# Sequence changes in a minibinder against a glyoxalase-family protein

The target was a glyoxalase/bleomycin resistance protein/dioxygenase from Alphaproteobacteria.

Target sequence: MISYITIGASDTDRAGAFYDAVLGALGHTRLWRQDHWIGYGPDPEHATILICSPENGLPAKAGNGIMVGLTAQTEAQVDAFHAAALAHGGACAGPPGPRPAYGEGYYLAYVRDPDGNKLSAFFKS

Starting binder sequence: GLSRRERRRVRREAIRELRRAVERDPRPPHVYFAVMAATRAFAEREGLDVRAAVRLAFELFLAYLETGEVPQ

Folding the sequences together gives this model.
Amino acid sequence: MISYITIGASDTDRAGAFYDAVLGALGHTRLWRQDHWIGYGPDPEHATILICSPENGLPAKAGNGIMVGLTAQTEAQVDAFHAAALAHGGACAGPPGPRPAYGEGYYLAYVRDPDGNKLSAFFKS
Amino acid sequence: GLSRRERRRVRREAIRELRRAVERDPRPPHVYFAVMAATRAFAEREGLDVRAAVRLAFELFLAYLETGEVPQ
């Protein structure tokens, strides 16, 4: 069980615009921001995705093999997540669609944020 | 939900914890986690509606972020 994760961003304003859009597509709004920290999550008690500046002051760097999977409620949310990422400085890492290798009913998209951090949104019908 | 009396108790405790957290280390995200955890623990100990208590504490935390001062 994960309490929260941090995702490093070289520019937290740019990252905020990106995460507002992609998490907004999944039905979540920004919970709060303090300086170079931005909290997101399903409700006020659970700021579970935290965007922040790297502690060492160097540019953010994606962790090799790290990916954050996010739950979507519909295929349309998965599509919107992917479109929002591309519109806000992210990149495609796998277009929206069924993933038969995962089994029947799985629908996923993969993106990278402006700092290269990998995300997925998935829906299981 | 919280009764009017319960809301006053939660508010008083949340403000106390918010002030303590800010005095100890105002840097993000320490204040958020400290205030939410302390308020949850208080509500659990007192048999109060935990979700309602935490929501009230979160409102006080947002007010602090907005003004830079712990609410009275």

Every structure and every effect reported here was predicted computationally, not measured.

1. The first mutant changed P to L at position 28 and F to M at position 58. It was predicted to engage the target far less tightly than the starting design, which remained the parent, meaning the best design so far. In the parent, P28 in helix 2 lay against target Q34, D35 and W37, and F58 in helix 3 against target L31, W32 and P44. The mutant could not be placed reliably. Trading either ring for a flexible side chain may have spoiled the fit.

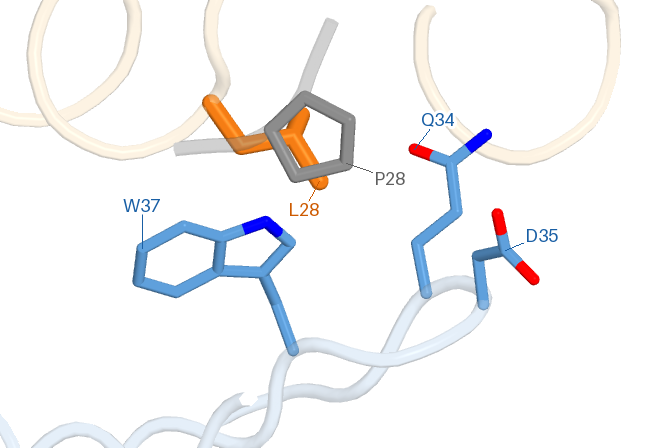
P to L at position 28, with the old side chain gray, the new one orange, and target Q34, D35 and W37 blue. Only one of the repeated predictions is pictured each time, with dashes for its possible hydrogen bonds; a bond that most other predictions lack is treated as absent in the text.

2. With P to W at position 29 and Y to T at position 64, the modelled binder appeared to bind much less tightly. The parent's P29, in helix 2, nestled against W32, W37 and L50 on the target's strands, whereas its Y64 only grazed target Q34. No dependable bound structure emerged. Tryptophan may have been too large for proline's place, although the two changes were not separated.

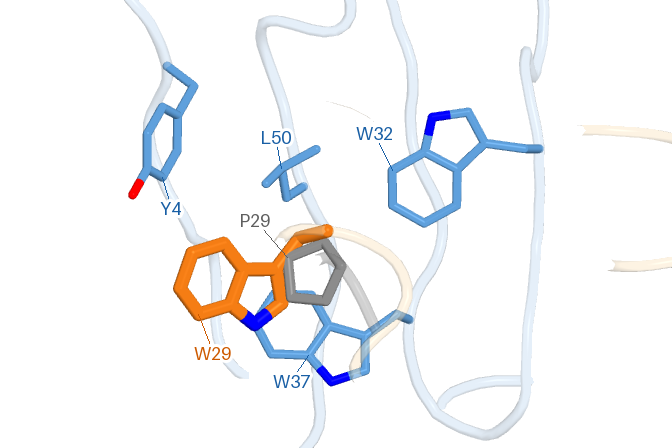
P to W at position 29, beside target Y4, W32, W37 and L50.

3. Changing Y to H at position 32 and V to I at position 54 probably left the binder binding far more tightly, by the prediction, and this mutant became the parent. Binder H32 kept tyrosine's packing against target W32 and A47 and its hydrogen bond to the P44 backbone. It gave up bonds to the target's E45 and A47 backbones but formed one to target W32, suggesting that a smaller polar ring suited this spot. Binder I54 touched target E45, as valine had. Elsewhere, binder M36 reached target E45, binder L65 gained packing with target W32 and a backbone hydrogen bond to Q34, and binder F33 left target Y4 and L50. Neither change could be credited alone.

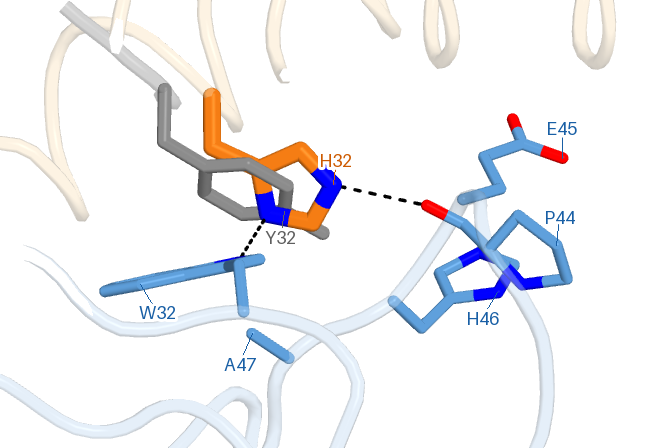
Y to H at position 32, among target W32, P44, E45, H46 and A47.

4. According to the structural model, P to Y at position 29 with R to N at position 40 greatly decreased binding. In the parent, P29 met the target's hydrophobic strand patch, and R40, farther along helix 2, formed a salt bridge with target E45. The mutant's placement was uncertain, but tyrosine plausibly fitted the patch poorly, and neutral asparagine could not have supplied the charge pair.

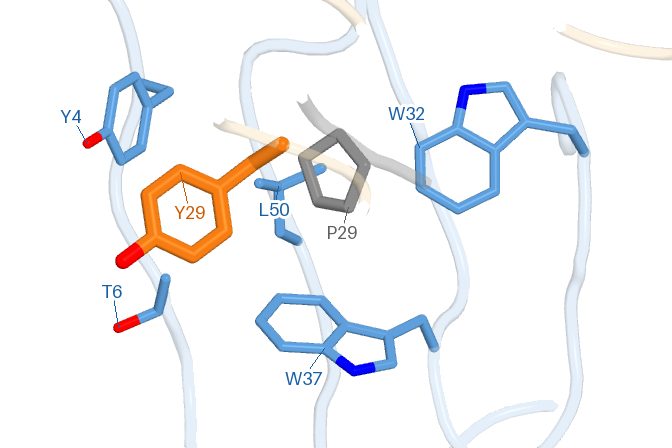
P to Y at position 29, near target Y4, T6, W32, W37 and L50.

5. For P to A at position 28 and F to Y at position 58, the predicted effect on binding was favorable, and both changes were carried forward. Binder Y58 still packed against target L31 and P44 and added a hydrogen bond to the L31 backbone, something phenylalanine's side chain cannot make. Binder A28 kept contact with target W32 and Q34, lost W37, and gained a backbone hydrogen bond to Q34; alanine has a backbone NH, which proline lacks. Binder P26 also gained a backbone bond to target Q34 as binder L65 lost its own, and binder L62 met target W32. The new hydrogen bonds may have contributed to the gain.

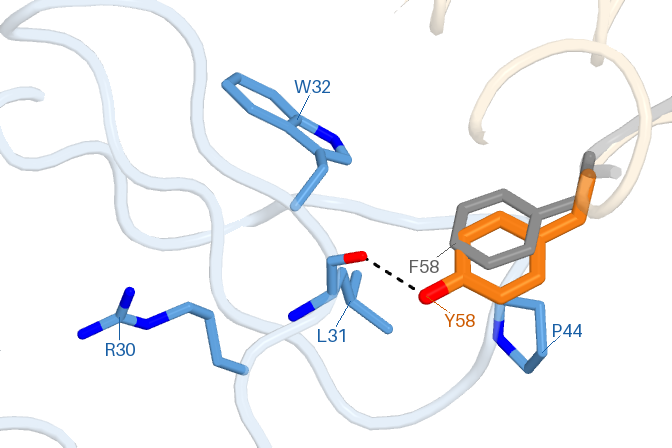
F to Y at position 58, with target R30, L31, W32 and P44.

6. The binder bearing F to H at position 33 and F to S at position 42 was predicted to engage the target more tightly than the parent, and replaced it. Neither helix 2 position made a consistent target contact before or after, so the contacts did not explain the gain. Replacing hydrophobic rings with polar side chains may have acted indirectly, through the binder's own structure.

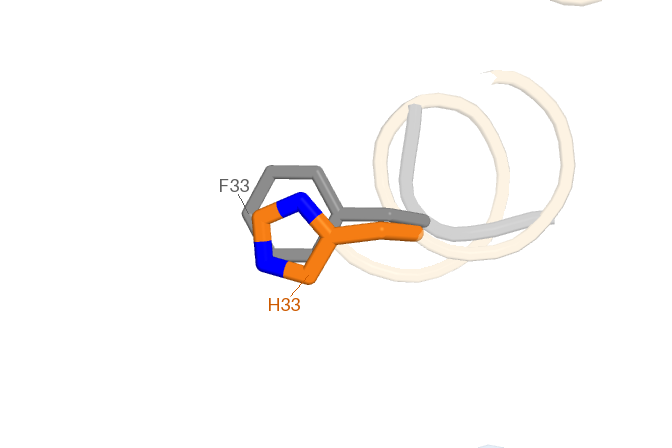
F to H at position 33, with no target residue close enough to be drawn.

7. With R to N at position 27 and Y to Q at position 58, the binder appeared in the model to bind far less tightly. Loop position 27 only brushed target Q34 and W37 with either side chain. Binder Q58 kept the hydrogen bond to the target L31 backbone and the contact with P44, but no longer packed against L31, and binder H32 lost target A47. The hydrogen bond thus seemed insufficient without the ring's broad surface, though a cost at position 27 remained possible.

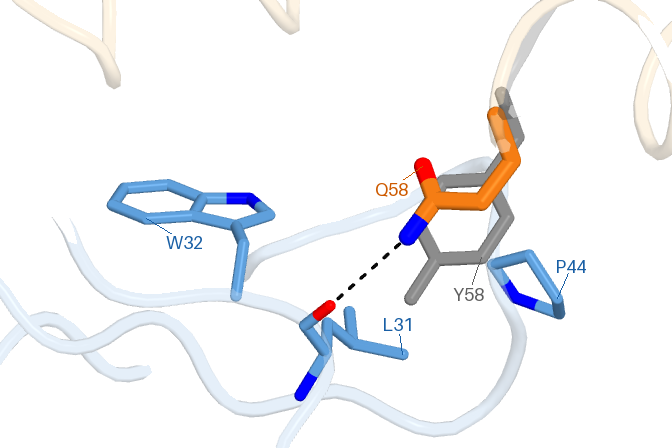
Y to Q at position 58, beside target L31, W32 and P44.

8. Changing P to L at position 29 and Y to Q at position 64 was expected to leave the binder binding much less tightly. The prediction settled on no trustworthy arrangement. Binder Y64 had been peripheral, so suspicion fell on the loss of P29 from target W32, W37 and L50. Leucine is also hydrophobic, which suggested that proline's compact shape or backbone constraint mattered beyond its nonpolar character.

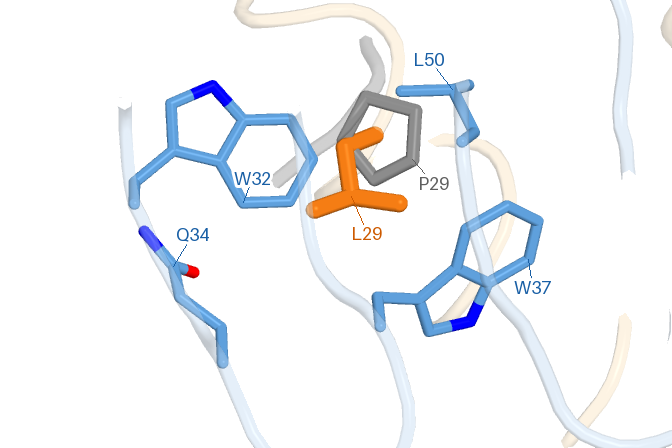
P to L at position 29, with target W32, Q34, W37 and L50.

9. According to the model, R to D at position 27 together with R to D at position 40 decreased binding. Binder D27 stayed at the fringe of target Q34 and W37. Binder D40 still touched target E45, but the salt bridge had given way to two neighboring negative charges. That reversal was the likeliest cause, although it was not tested alone.

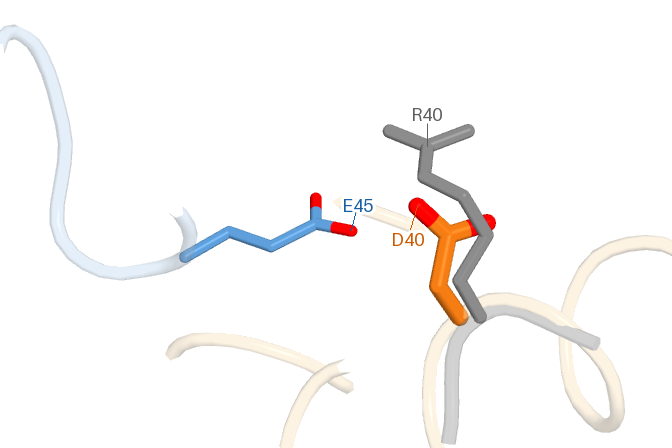
R to D at position 40, next to target E45.

10. For P to R at position 29 and R to K at position 40, the computed verdict on binding was strongly unfavorable. The mutant had no reliable bound position from which to read contacts. Lysine preserved the positive charge that had paired with target E45, making it the milder change chemically. A long, charged arginine in proline's place against target W32, W37 and L50 seemed the greater liability.

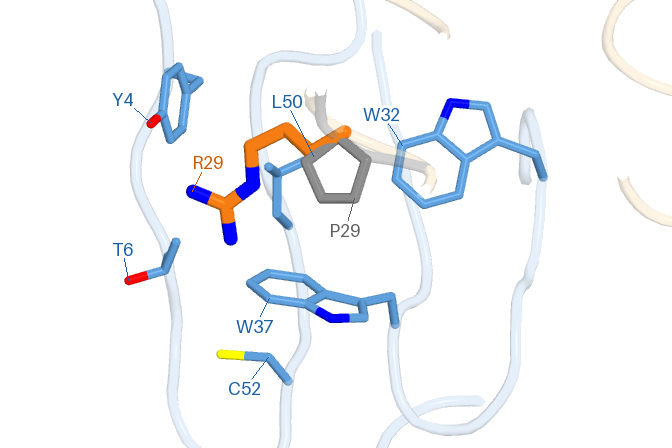
P to R at position 29, overlaid on the parent's pose, with target Y4, T6, W32, W37, L50 and C52.

11. The binder bearing H to I at position 32 and Y to M at position 58 was predicted to hold the target far less tightly than the parent. Both original rings had combined packing with hydrogen bonding: binder H32 to target W32 and the P44 backbone, and binder Y58 to the target L31 backbone. Neither nonpolar replacement was likely to reproduce those bonds, which may explain why no convincing complex was found.

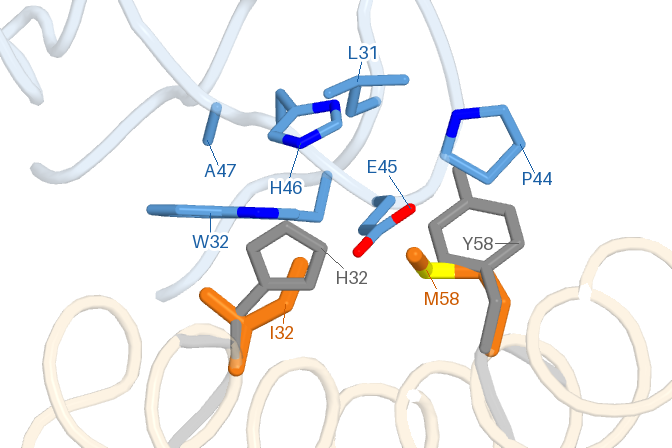
H to I at position 32 and Y to M at position 58, overlaid on the parent's pose, with target L31, W32, P44, E45, H46 and A47.

12. With R to F at position 27 and I to W at position 54, modelled binding appeared much weaker. The parent's R27 had hardly reached the target, while I54 in helix 3 rested against target E45. The mutant's docking was unresolved. A bulky indole may have crowded the target loop carrying E45, or phenylalanine may have disturbed the binder's own loop.

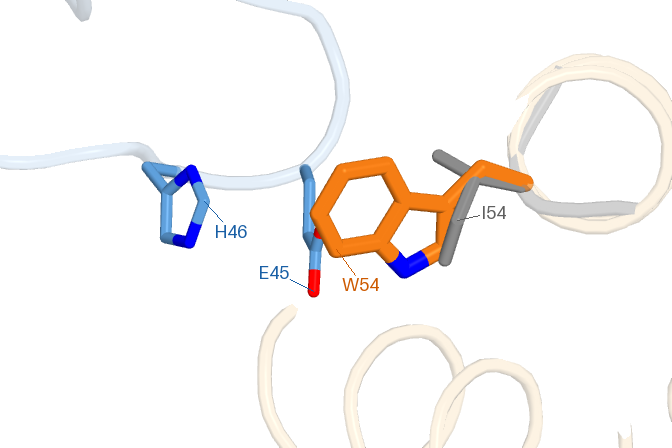
I to W at position 54, overlaid on the parent's pose, near target E45 and H46.

13. Changing P to N at position 26 and R to K at position 40 probably loosened binding, judging by the prediction. Binder N26 retained the backbone hydrogen bond to target Q34, and binder K40 retained both the packing and the salt bridge with target E45. The contacts therefore left the decline unexplained. Proline's rigidity or arginine's broader charged group may have offered something the replacements lacked.

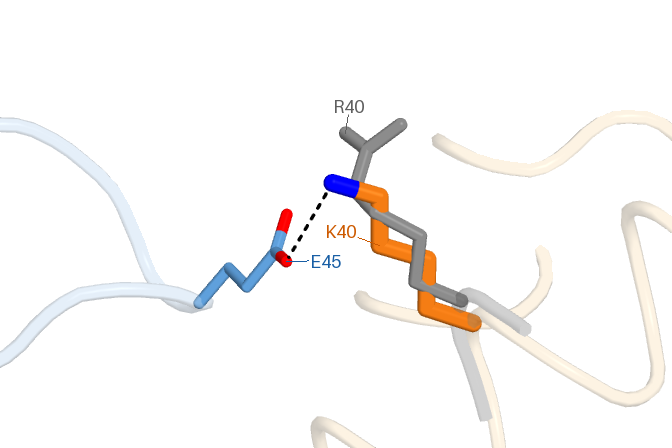
R to K at position 40, beside target E45.

14. In the structural model, P to D at position 26 with Y to R at position 58 sharply decreased binding. The binder could not be positioned with confidence. The parent's P26 had bonded to target Q34 through the backbone, whereas Y58 had laid its ring against target L31 and P44. Arginine can donate hydrogen bonds, but its flexible, charged side chain was probably a poor match for those nonpolar neighbors.

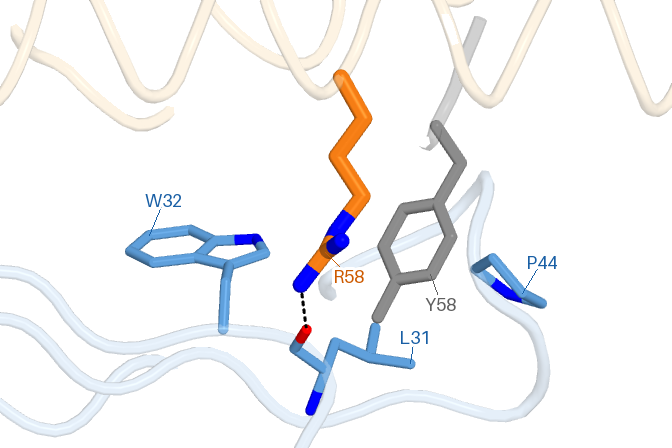
Y to R at position 58, near target L31, W32 and P44.

15. For P to D at position 29 and Y to T at position 64, the binding prediction was very unfavorable. No well-defined complex resulted, perhaps because burying a carboxylate against target W32, W37 and L50 was costly. Aromatic, aliphatic and charged replacements of binder P29 had now all accompanied large predicted losses. Each came with a second change, but the pattern pointed to the proline.

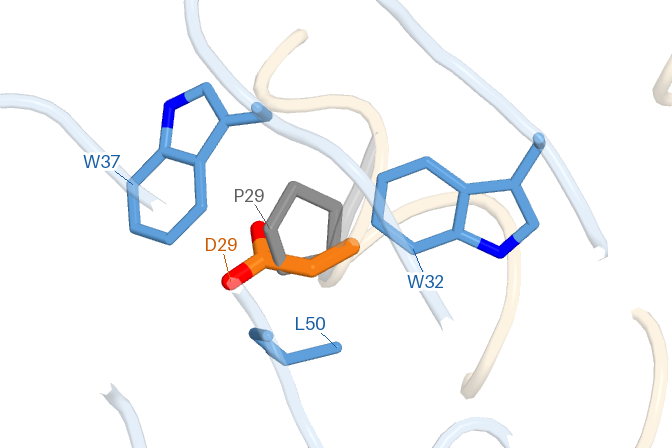
P to D at position 29, overlaid on the parent's pose, with target W32, W37 and L50.

16. The binder bearing F to W at position 61 and L to Q at position 65 was computed to engage the target far less tightly than the parent. Both helix 3 positions still touched target W32, but binder Q65 lost leucine's packing against target Q34. A polar side chain may have covered this surface less well, or the larger ring at position 61 may have fitted awkwardly despite keeping its contact.

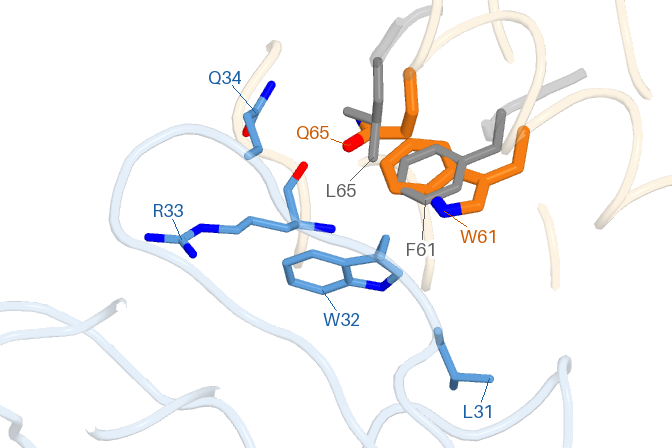
L to Q at position 65 and F to W at position 61, with target L31, W32, R33 and Q34.

17. With Y to F at position 58 and L to R at position 65, the modelled binder appeared to bind much less tightly. Binder F58 kept its packing against target L31 and P44 but lost the hydrogen bond to the L31 backbone. Binder R65 touched target Q34 and no longer W32. Either loss could have mattered, and the result fitted a preference for tyrosine at 58 and leucine at 65.

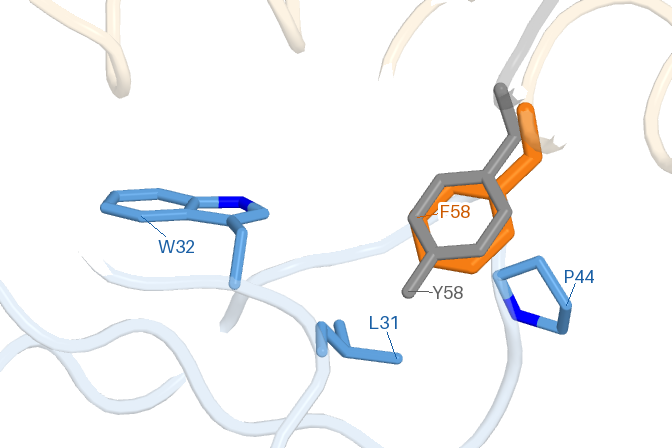
Y to F at position 58, beside target L31, W32 and P44.

The best design overall was mutant 6, which had a confidently modelled interface and was predicted to bind far more tightly than the starting design. It carried P to A at position 28, Y to H at 32, F to H at 33, F to S at 42, V to I at 54 and F to Y at 58.

Final binder sequence: GLSRRERRRVRREAIRELRRAVERDPRAPHVHHAVMAATRASAEREGLDVRAAIRLAYELFLAYLETGEVPQ

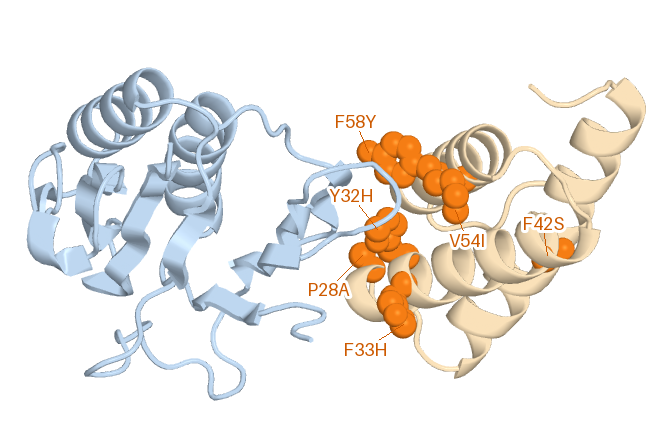
The final complex, with the target pale blue, the binder pale orange, and side chains that differ from the start as orange spheres.

The predictions favored a binder that surrounded target W32 and also held the loop containing target P44 and E45. On the strands, that meant compact P29 against target W32, W37 and L50, nonpolar F61, L62 and L65 around target W32, and backbone hydrogen bonds from binder P26 and A28 to target Q34. Between strand and loop, they favored rings that both packed and hydrogen bonded, namely histidine at 32 and tyrosine at 58. At target E45, they favored arginine at 40, accompanied by binder M36 and I54.

Because changes came in pairs, each single-position preference remained an inference. With that caution, the predictions argued against replacing P29, removing the ring at 32 or 58, placing a negative charge at 40, introducing tryptophan at 54 or 61, and making position 65 polar or charged.